The target is a cytidyltransferase-related enzyme: MSVAKIFEDPSQLAPRIAEAQRLGQTVVFANGCFELLHVGHVRYLQAARELGDLLIVAVNTDDSLAQIKPDRRPVNSDRERMEIIAALGPVDFVVPLSDRTPAGLIMLFRPQIHTKGTDYTLDRIPERVVVESYGGRVELVGGPKDRSTSAMLRAIKAPESASGTSEVGGRPETVARAG

The starting antibody Fv, numbered sequentially along each chain: VH: EVQLVQSGAEVKKPGASVKVSCKASGYTFTDYNMYWVRQAPGQGLEWIGEIDPKDGSANFNEKFKSRATLTVDTSTSTAYLELSSLRSEDTAVYYCARDIYMDYWGQGTLVTVSS VL: DIQMTQSPSSLSASVGDRVTITCKASQNVFMLIAWFQQKPGKAPKGLIYSVSKLRSGVPSRFSGSGSGTDFTLTISSLQPEDFATYYCQQYYSVKTTFGQGTKVEIK

Folding the sequences together gives this model.
Amino acid sequence: MSVAKIFEDPSQLAPRIAEAQRLGQTVVFANGCFELLHVGHVRYLQAARELGDLLIVAVNTDDSLAQIKPDRRPVNSDRERMEIIAALGPVDFVVPLSDRTPAGLIMLFRPQIHTKGTDYTLDRIPERVVVESYGGRVELVGGPKDRSTSAMLRAIKAPESASGTSEVGGRPETVARAG
Amino acid sequence: EVQLVQSGAEVKKPGASVKVSCKASGYTFTDYNMYWVRQAPGQGLEWIGEIDPKDGSANFNEKFKSRATLTVDTSTSTAYLELSSLRSEDTAVYYCARDIYMDYWGQGTLVTVSS
Amino acid sequence: DIQMTQSPSSLSASVGDRVTITCKASQNVFMLIAWFQQKPGKAPKGLIYSVSKLRSGVPSRFSGSGSGTDFTLTISSLQPEDFATYYCQQYYSVKTTFGQGTKVEIK
């Protein structure tokens, strides 16, 4: 069940991840806002999952998104965004991301592979130092950024997007291409 | 080369507002957040806030949130800090700095608030 | 907010001395620590990020170490041009904060 993939308290997932790693499984980690799902997100998560045996996806809470982008009004709540991501076939587990960076969650799960989209450069990923501190690595995955999703958002939200912009582009603080 | 050039020194009375500019060059302005930091005479560095030039969204140190406004003009690659309801303790040098890493800094703008 | 506490607040040392400045965070900042140098009348200059990574052009006599909440900047052999005030910064939180500074005087 996709809802069973969601761990609102990440510390309750940590023992399962540690056991999987003890048994030789490769754990992959991805994070983002995922404000409105688009094919770029799906391709990104599929590519991430192919790097290992289990994929954990951290989704920014409404509070952490507001800290990063205070003028932003998300289309979907953080619970809804987590449920949407949990429904995706490549995703094994979903946890909330309460901070600007996933550094704390990465240290909790110690994934062998942390993933970011190809629109990042390795020297602009602040949490990379945490991943490398325990011998993990950062991989840039997915294809070229798909810009058609921004056009889809504008078409769907025409009066709302014209009167009160809630859209932002993806940044190092968020993996999601909310833009 | 990356440069951040700030507007000149300002003298203001208590209760007034000041607007400091930071003109960026040598890089794609919208790719990096702009940070604002101040330093009162003889004091340390104090973060004021940051702005994402792509959408104009800003975050603030709670101390300044009610009085500070951050804006950008992407057509001129310029960031602005406006601080209102000035007090004598707002006397400081105000800096812009590029990105969370603060890898490039403006030269600083002295704002003096005197009665 | 995450408070950064530097120690000492000032020190005097001779050219060639080994200088150590410490920085303590009020909570775990997961190695997201930078160090800056500031000379009188100048903007700060970045020295180190991610605990121990030297910025381009920074002399190798500067080094950083630490983890969790406790971090150290070391100058292995102090030079006359190292007279300055040094600041640590955490950039783990959206609300980035600086230590209060450590003034290094050369005698």

All structures and binding effects described here are computed predictions, not experimental measurements.

Trial 1. What does heavy Y32I/D55S do to the starting design, the first baseline?

Prediction: The pair is predicted to be strongly deleterious. In the baseline, heavy Y32 rests against target R124, and heavy D55 forms a salt bridge with target K69. The variant has no reliable binding pose. Losing the ring, the charge or both could be responsible.

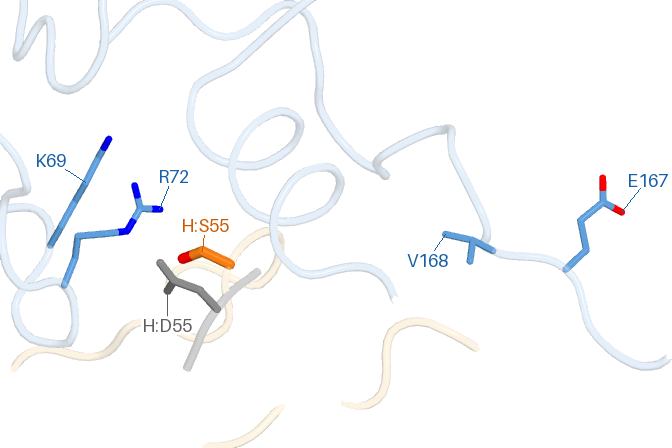
Heavy D55S, with the old side chain gray, the new one orange, and target K69, R72, E167 and V168 blue. Throughout, dashed lines are the polar contacts of just the one model drawn; the description keeps to bonds found in a majority of the models.

Trial 2. How does heavy K54N/D55N with light F30L fare?

Prediction: A strongly deleterious effect is expected, and the complex cannot be modelled with confidence. Heavy K54 only grazes target G170, but heavy D55N removes the charge facing target K69, and light F30L shrinks the side chain covering target A103, G104 and M107. Their separate costs are unknown.

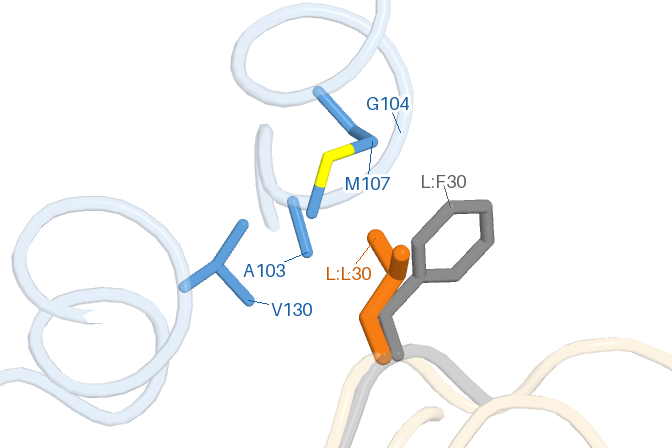
Light F30L overlaid on the baseline pose, beside target A103, G104, M107 and V130.

Trial 3. What follows from light F30Y alone?

Prediction: This mutation is predicted to be beneficial and enters the baseline. Tyrosine covers the same helical patch as phenylalanine, target A103, G104 and M107, where small residues leave room for a flat ring. The added hydroxyl has no identified partner, so the contacts do not explain the gain.

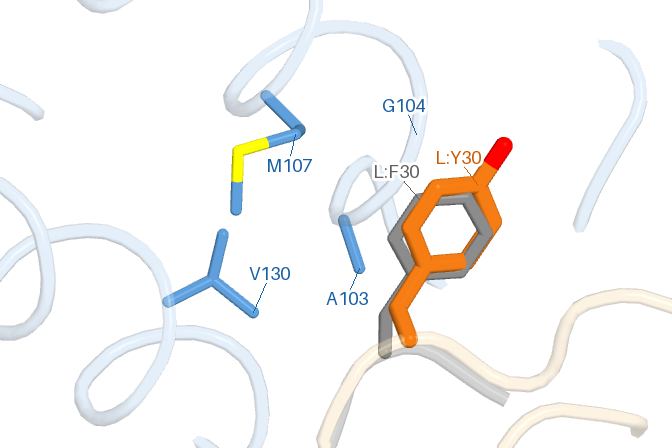
Light F30Y with target A103, G104, M107 and V130.

Trial 4. What is the effect of heavy N33D with light V94L/T96F?

Prediction: The set is predicted to be beneficial, and all three are carried forward. Light L94 keeps valine's contacts with target Q67 and R100, reaches target D99, and adds a backbone hydrogen bond to target R100, as does light S93. Light F96 leans against that arginine, whereas threonine had no stable contact. Heavy position 33 has none before or after.

Larger nonpolar side chains may fit better around target R100, offsetting lost salt bridges from heavy D52 and D55 to target K69 and R72, though no mutation is isolated.

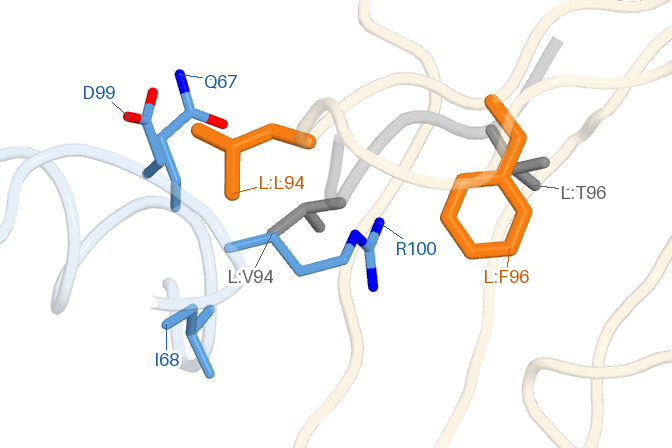
Light V94L/T96F with target Q67, I68, D99 and R100.

Trial 5. How does heavy D31N with light F96Y compare with the baseline?

Prediction: Together they are predicted to be strongly deleterious. Light Y96 stays against target R100 and adds a hydrogen bond to it, while heavy N31 loses the backbone hydrogen bond that aspartate made to target R124. The lost bond, or the cost of burying a hydroxyl, may outweigh the new one.

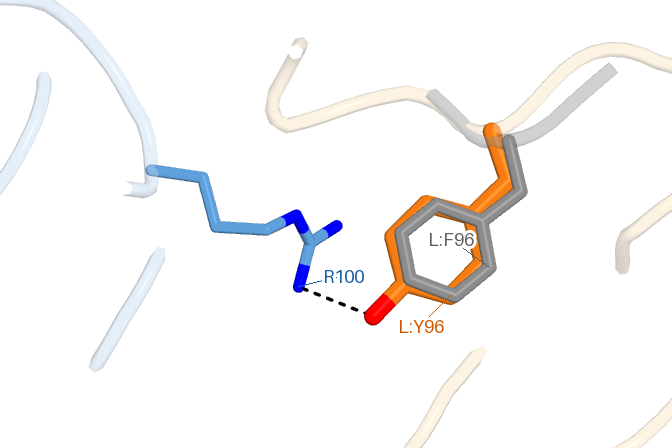
Light F96Y with target R100.

Trial 6. What happens with heavy S57E and light M31L?

Prediction: The computed effect is beneficial, and both join the baseline. Heavy S57 simply touches target K69, whereas glutamate forms a salt bridge with it, despite the like charge of target E173 nearby. Heavy N59 gains a hydrogen bond to target K69, and heavy F60 a backbone bond with target I68. Light L31 touches target V129 as methionine did. The new polar network is a plausible cause, but leucine may contribute.

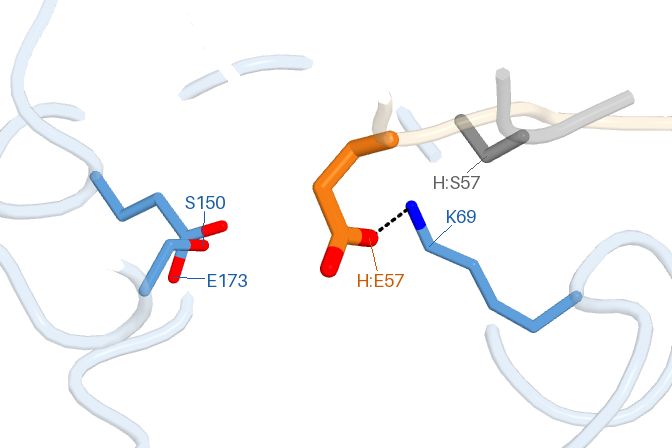
Heavy S57E with target K69, S150 and E173.

Trial 7. What does heavy Y32H/K54E do?

Prediction: It is predicted to be strongly deleterious. Heavy H32 only brushes target R124, which tyrosine lay against, and heavy position 54 has no lasting contact either way. The hydrogen bonds from heavy N59 and F60 to target K69 and I68 disappear, suggesting an indirect disturbance of that region.

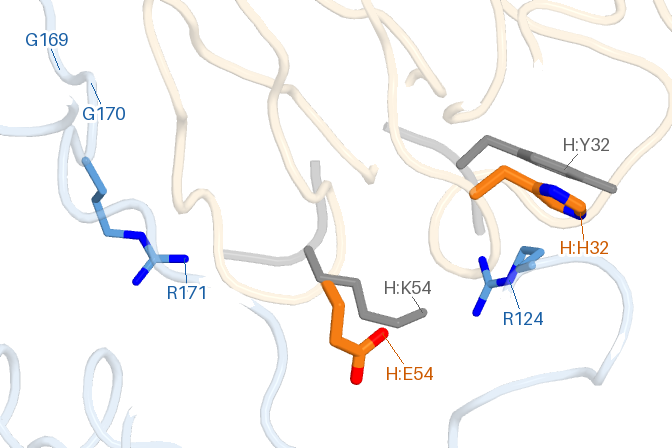
Heavy Y32H/K54E with target R124, G169, G170 and R171.

Trial 8. How does heavy K54E fare alongside light L94V/F96I?

Prediction: The combination is modelled as strongly deleterious, with no dependable pose. In the baseline, light L94 spans target S64, Q67, I68, D99 and R100, and light F96 flanks the arginine. Smaller, beta-branched replacements may leave this site underfilled. Heavy K54E, shared with trial 7, is also a suspect.

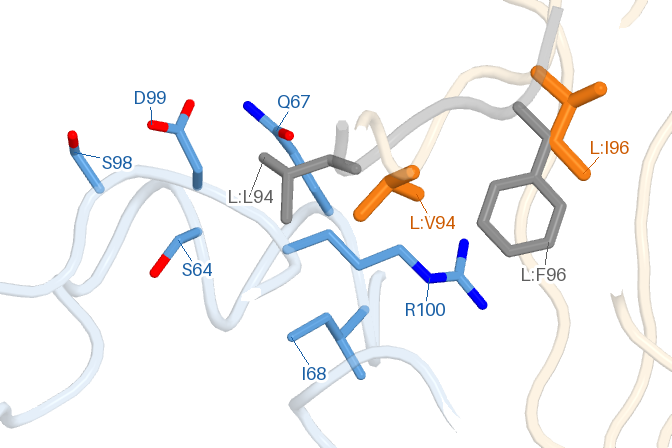
Light L94V/F96I with target S64, Q67, I68, D99 and R100.

Trial 9. What comes of heavy Y101R with light Y92W/L94V?

Prediction: These mutations are expected to be strongly deleterious, and the variant's placement is uncertain. Heavy Y101 lies against target R124, so arginine there could be repelled. Light Y92W removes the hydroxyl available for bonding to target D99, and light L94V again shortens a widely connected side chain. Any of these could matter.

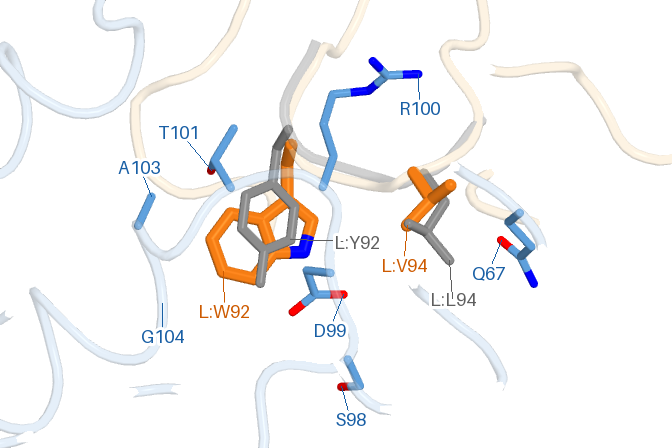
Light Y92W/L94V with target Q67, D99, R100, T101 and A103.

Trial 10. What is the effect of heavy Y32H with light R55Q/Y92H?

Prediction: The set is predicted to be beneficial and becomes the baseline. Light H92 gives up tyrosine's contact with target A103 but keeps a hydrogen bond to target D99, adds one to T101, and pairs its backbone with that of target R100 and T101. Light L31 and L32 gain contacts with target V130 and T101, respectively. The smaller polar ring may let the loop settle closer, although it is not tested alone.

Light position 55 has no stable contact before or after. Heavy H32 stays against target R124 this time, so its presence in trial 7 does not make it harmful in every setting.

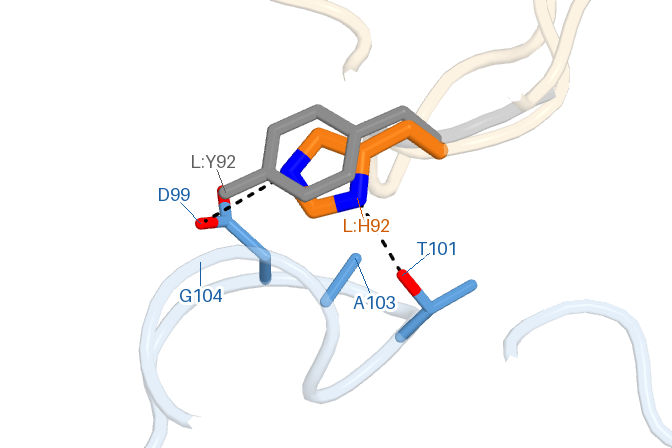
Light Y92H with target D99, T101, A103 and G104.

Trial 11. How does heavy N59Q with light Y91F compare?

Prediction: The pair is predicted to be deleterious. Heavy Q59 still touches target I68, but its hydrogen bond moves from target K69 to R100. Light F91 meets target P126 as tyrosine did. The shorter amide may better suit the target's K69 loop, though the missing hydroxyl could also count.

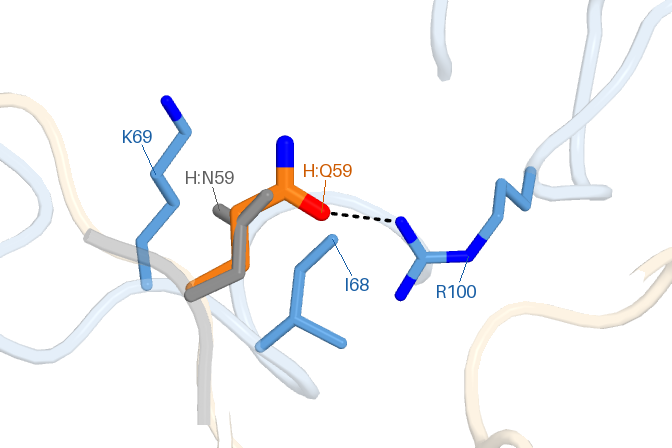
Heavy N59Q with target I68, K69 and R100.

Trial 12. What does light Y30R/L32S/K53E do?

Prediction: Its expected effect is strongly deleterious, and no trustworthy pose emerges. In the baseline, light Y30 covers target A103, G104 and M107, light L32 contacts target T101 and P126, and light K53 hardly reaches target V129. Charged or small polar replacements at light 30 and 32 probably suit this largely nonpolar surface poorly.

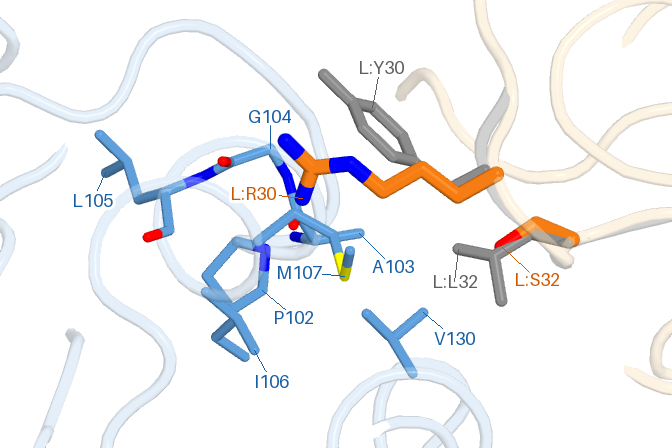
Light Y30R/L32S overlaid on the baseline pose, beside target residues P102 to M107 and V130.

Trial 13. What happens with heavy H32Y and light Y30F/L31M?

Prediction: These reversions are predicted to be roughly neutral, and the baseline stays. Heavy Y32 still meets target R124, and light F30 covers the same helical patch. Light M31 keeps target V129 while trading V130 for S133, and heavy E57 gains a salt bridge with target R72. Similar side chains appear tolerated here, although opposing effects could cancel.

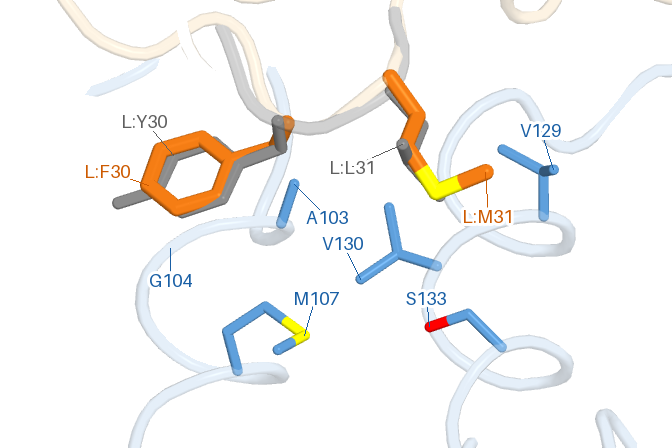
Light Y30F/L31M with target A103, G104, M107, V129, V130 and S133.

Trial 14. How does heavy D99N with light S50D/F96W fare?

Prediction: The computed outcome is deleterious. Heavy position 99 shifts from target R124 to D123, light D50 places a charge against nonpolar target V129 where serine sat, and light W96 loses phenylalanine's contact with target R100. Heavy D33 and D52 gain salt bridges with target R124, but heavy N59, F60 and K65 lose hydrogen bonds to target K69, I68 and A66. The new charge pairs apparently cannot cover these costs.

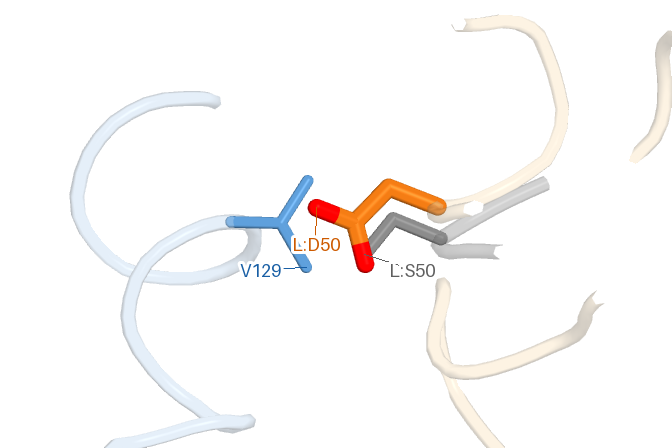
Light S50D with target V129.

Trial 15. What follows from heavy E50Y with light Y30T/S93Y?

Prediction: This set is predicted to be strongly deleterious, leaving the binding mode unresolved. Heavy E50Y removes a salt bridge with target R100, and light Y30T takes the ring off target A103, G104 and M107. Light S93 bonds to target R100 through backbone, an arrangement that bulky tyrosine might crowd. The effects cannot be separated.

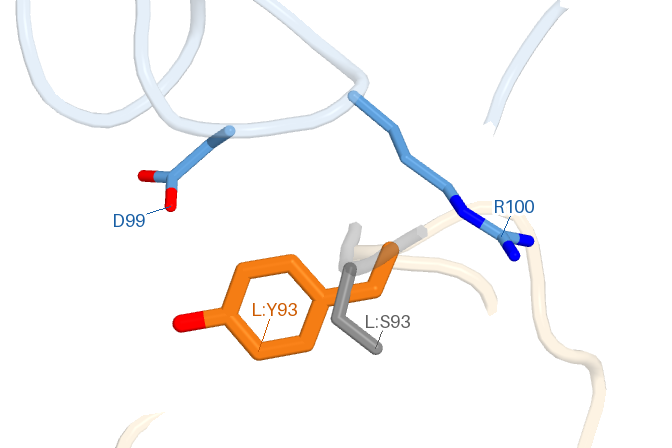
Light S93Y with target D99 and R100.

The best design overall comes from trial 10 and is predicted to be far better than the start. It carries heavy Y32H/N33D/S57E and light F30Y/M31L/R55Q/Y92H/V94L/T96F.

Its sequence: VH: EVQLVQSGAEVKKPGASVKVSCKASGYTFTDHDMYWVRQAPGQGLEWIGEIDPKDGEANFNEKFKSRATLTVDTSTSTAYLELSSLRSEDTAVYYCARDIYMDYWGQGTLVTVSS VL: DIQMTQSPSSLSASVGDRVTITCKASQNVYLLIAWFQQKPGKAPKGLIYSVSKLQSGVPSRFSGSGSGTDFTLTISSLQPEDFATYYCQQYHSLKFTFGQGTKVEIK

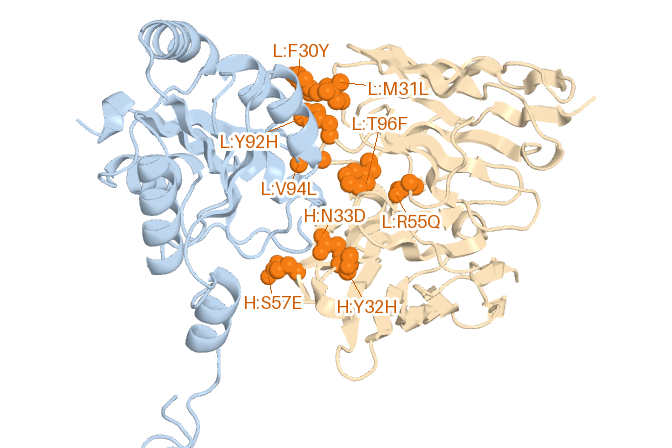
The final complex, with the target pale blue, the binder pale orange, and side chains that differ from the start as orange spheres.

The predictions favor a binder that surrounds target R100 and its neighbors, with histidine at light 92, serine at light 93, leucine at light 94, phenylalanine at light 96 and an acid at heavy 50. Near target I68 and K69, they favor glutamate at heavy 57 and asparagine at heavy 59, supported by framework residues heavy F60 and K65. The target's nonpolar surfaces suit an aromatic ring at light 30, leucine or methionine at light 31, and leucine at light 32. Target R124 suits heavy D31 followed by histidine or tyrosine.

The predictions disfavor nonaromatic residues at light 30, shortening light L94, replacing light F96, neutralizing heavy E50 or D55, and reversing the charge of heavy K54. Each of these cautions rests on combined mutations, so none establishes the cost of a single change.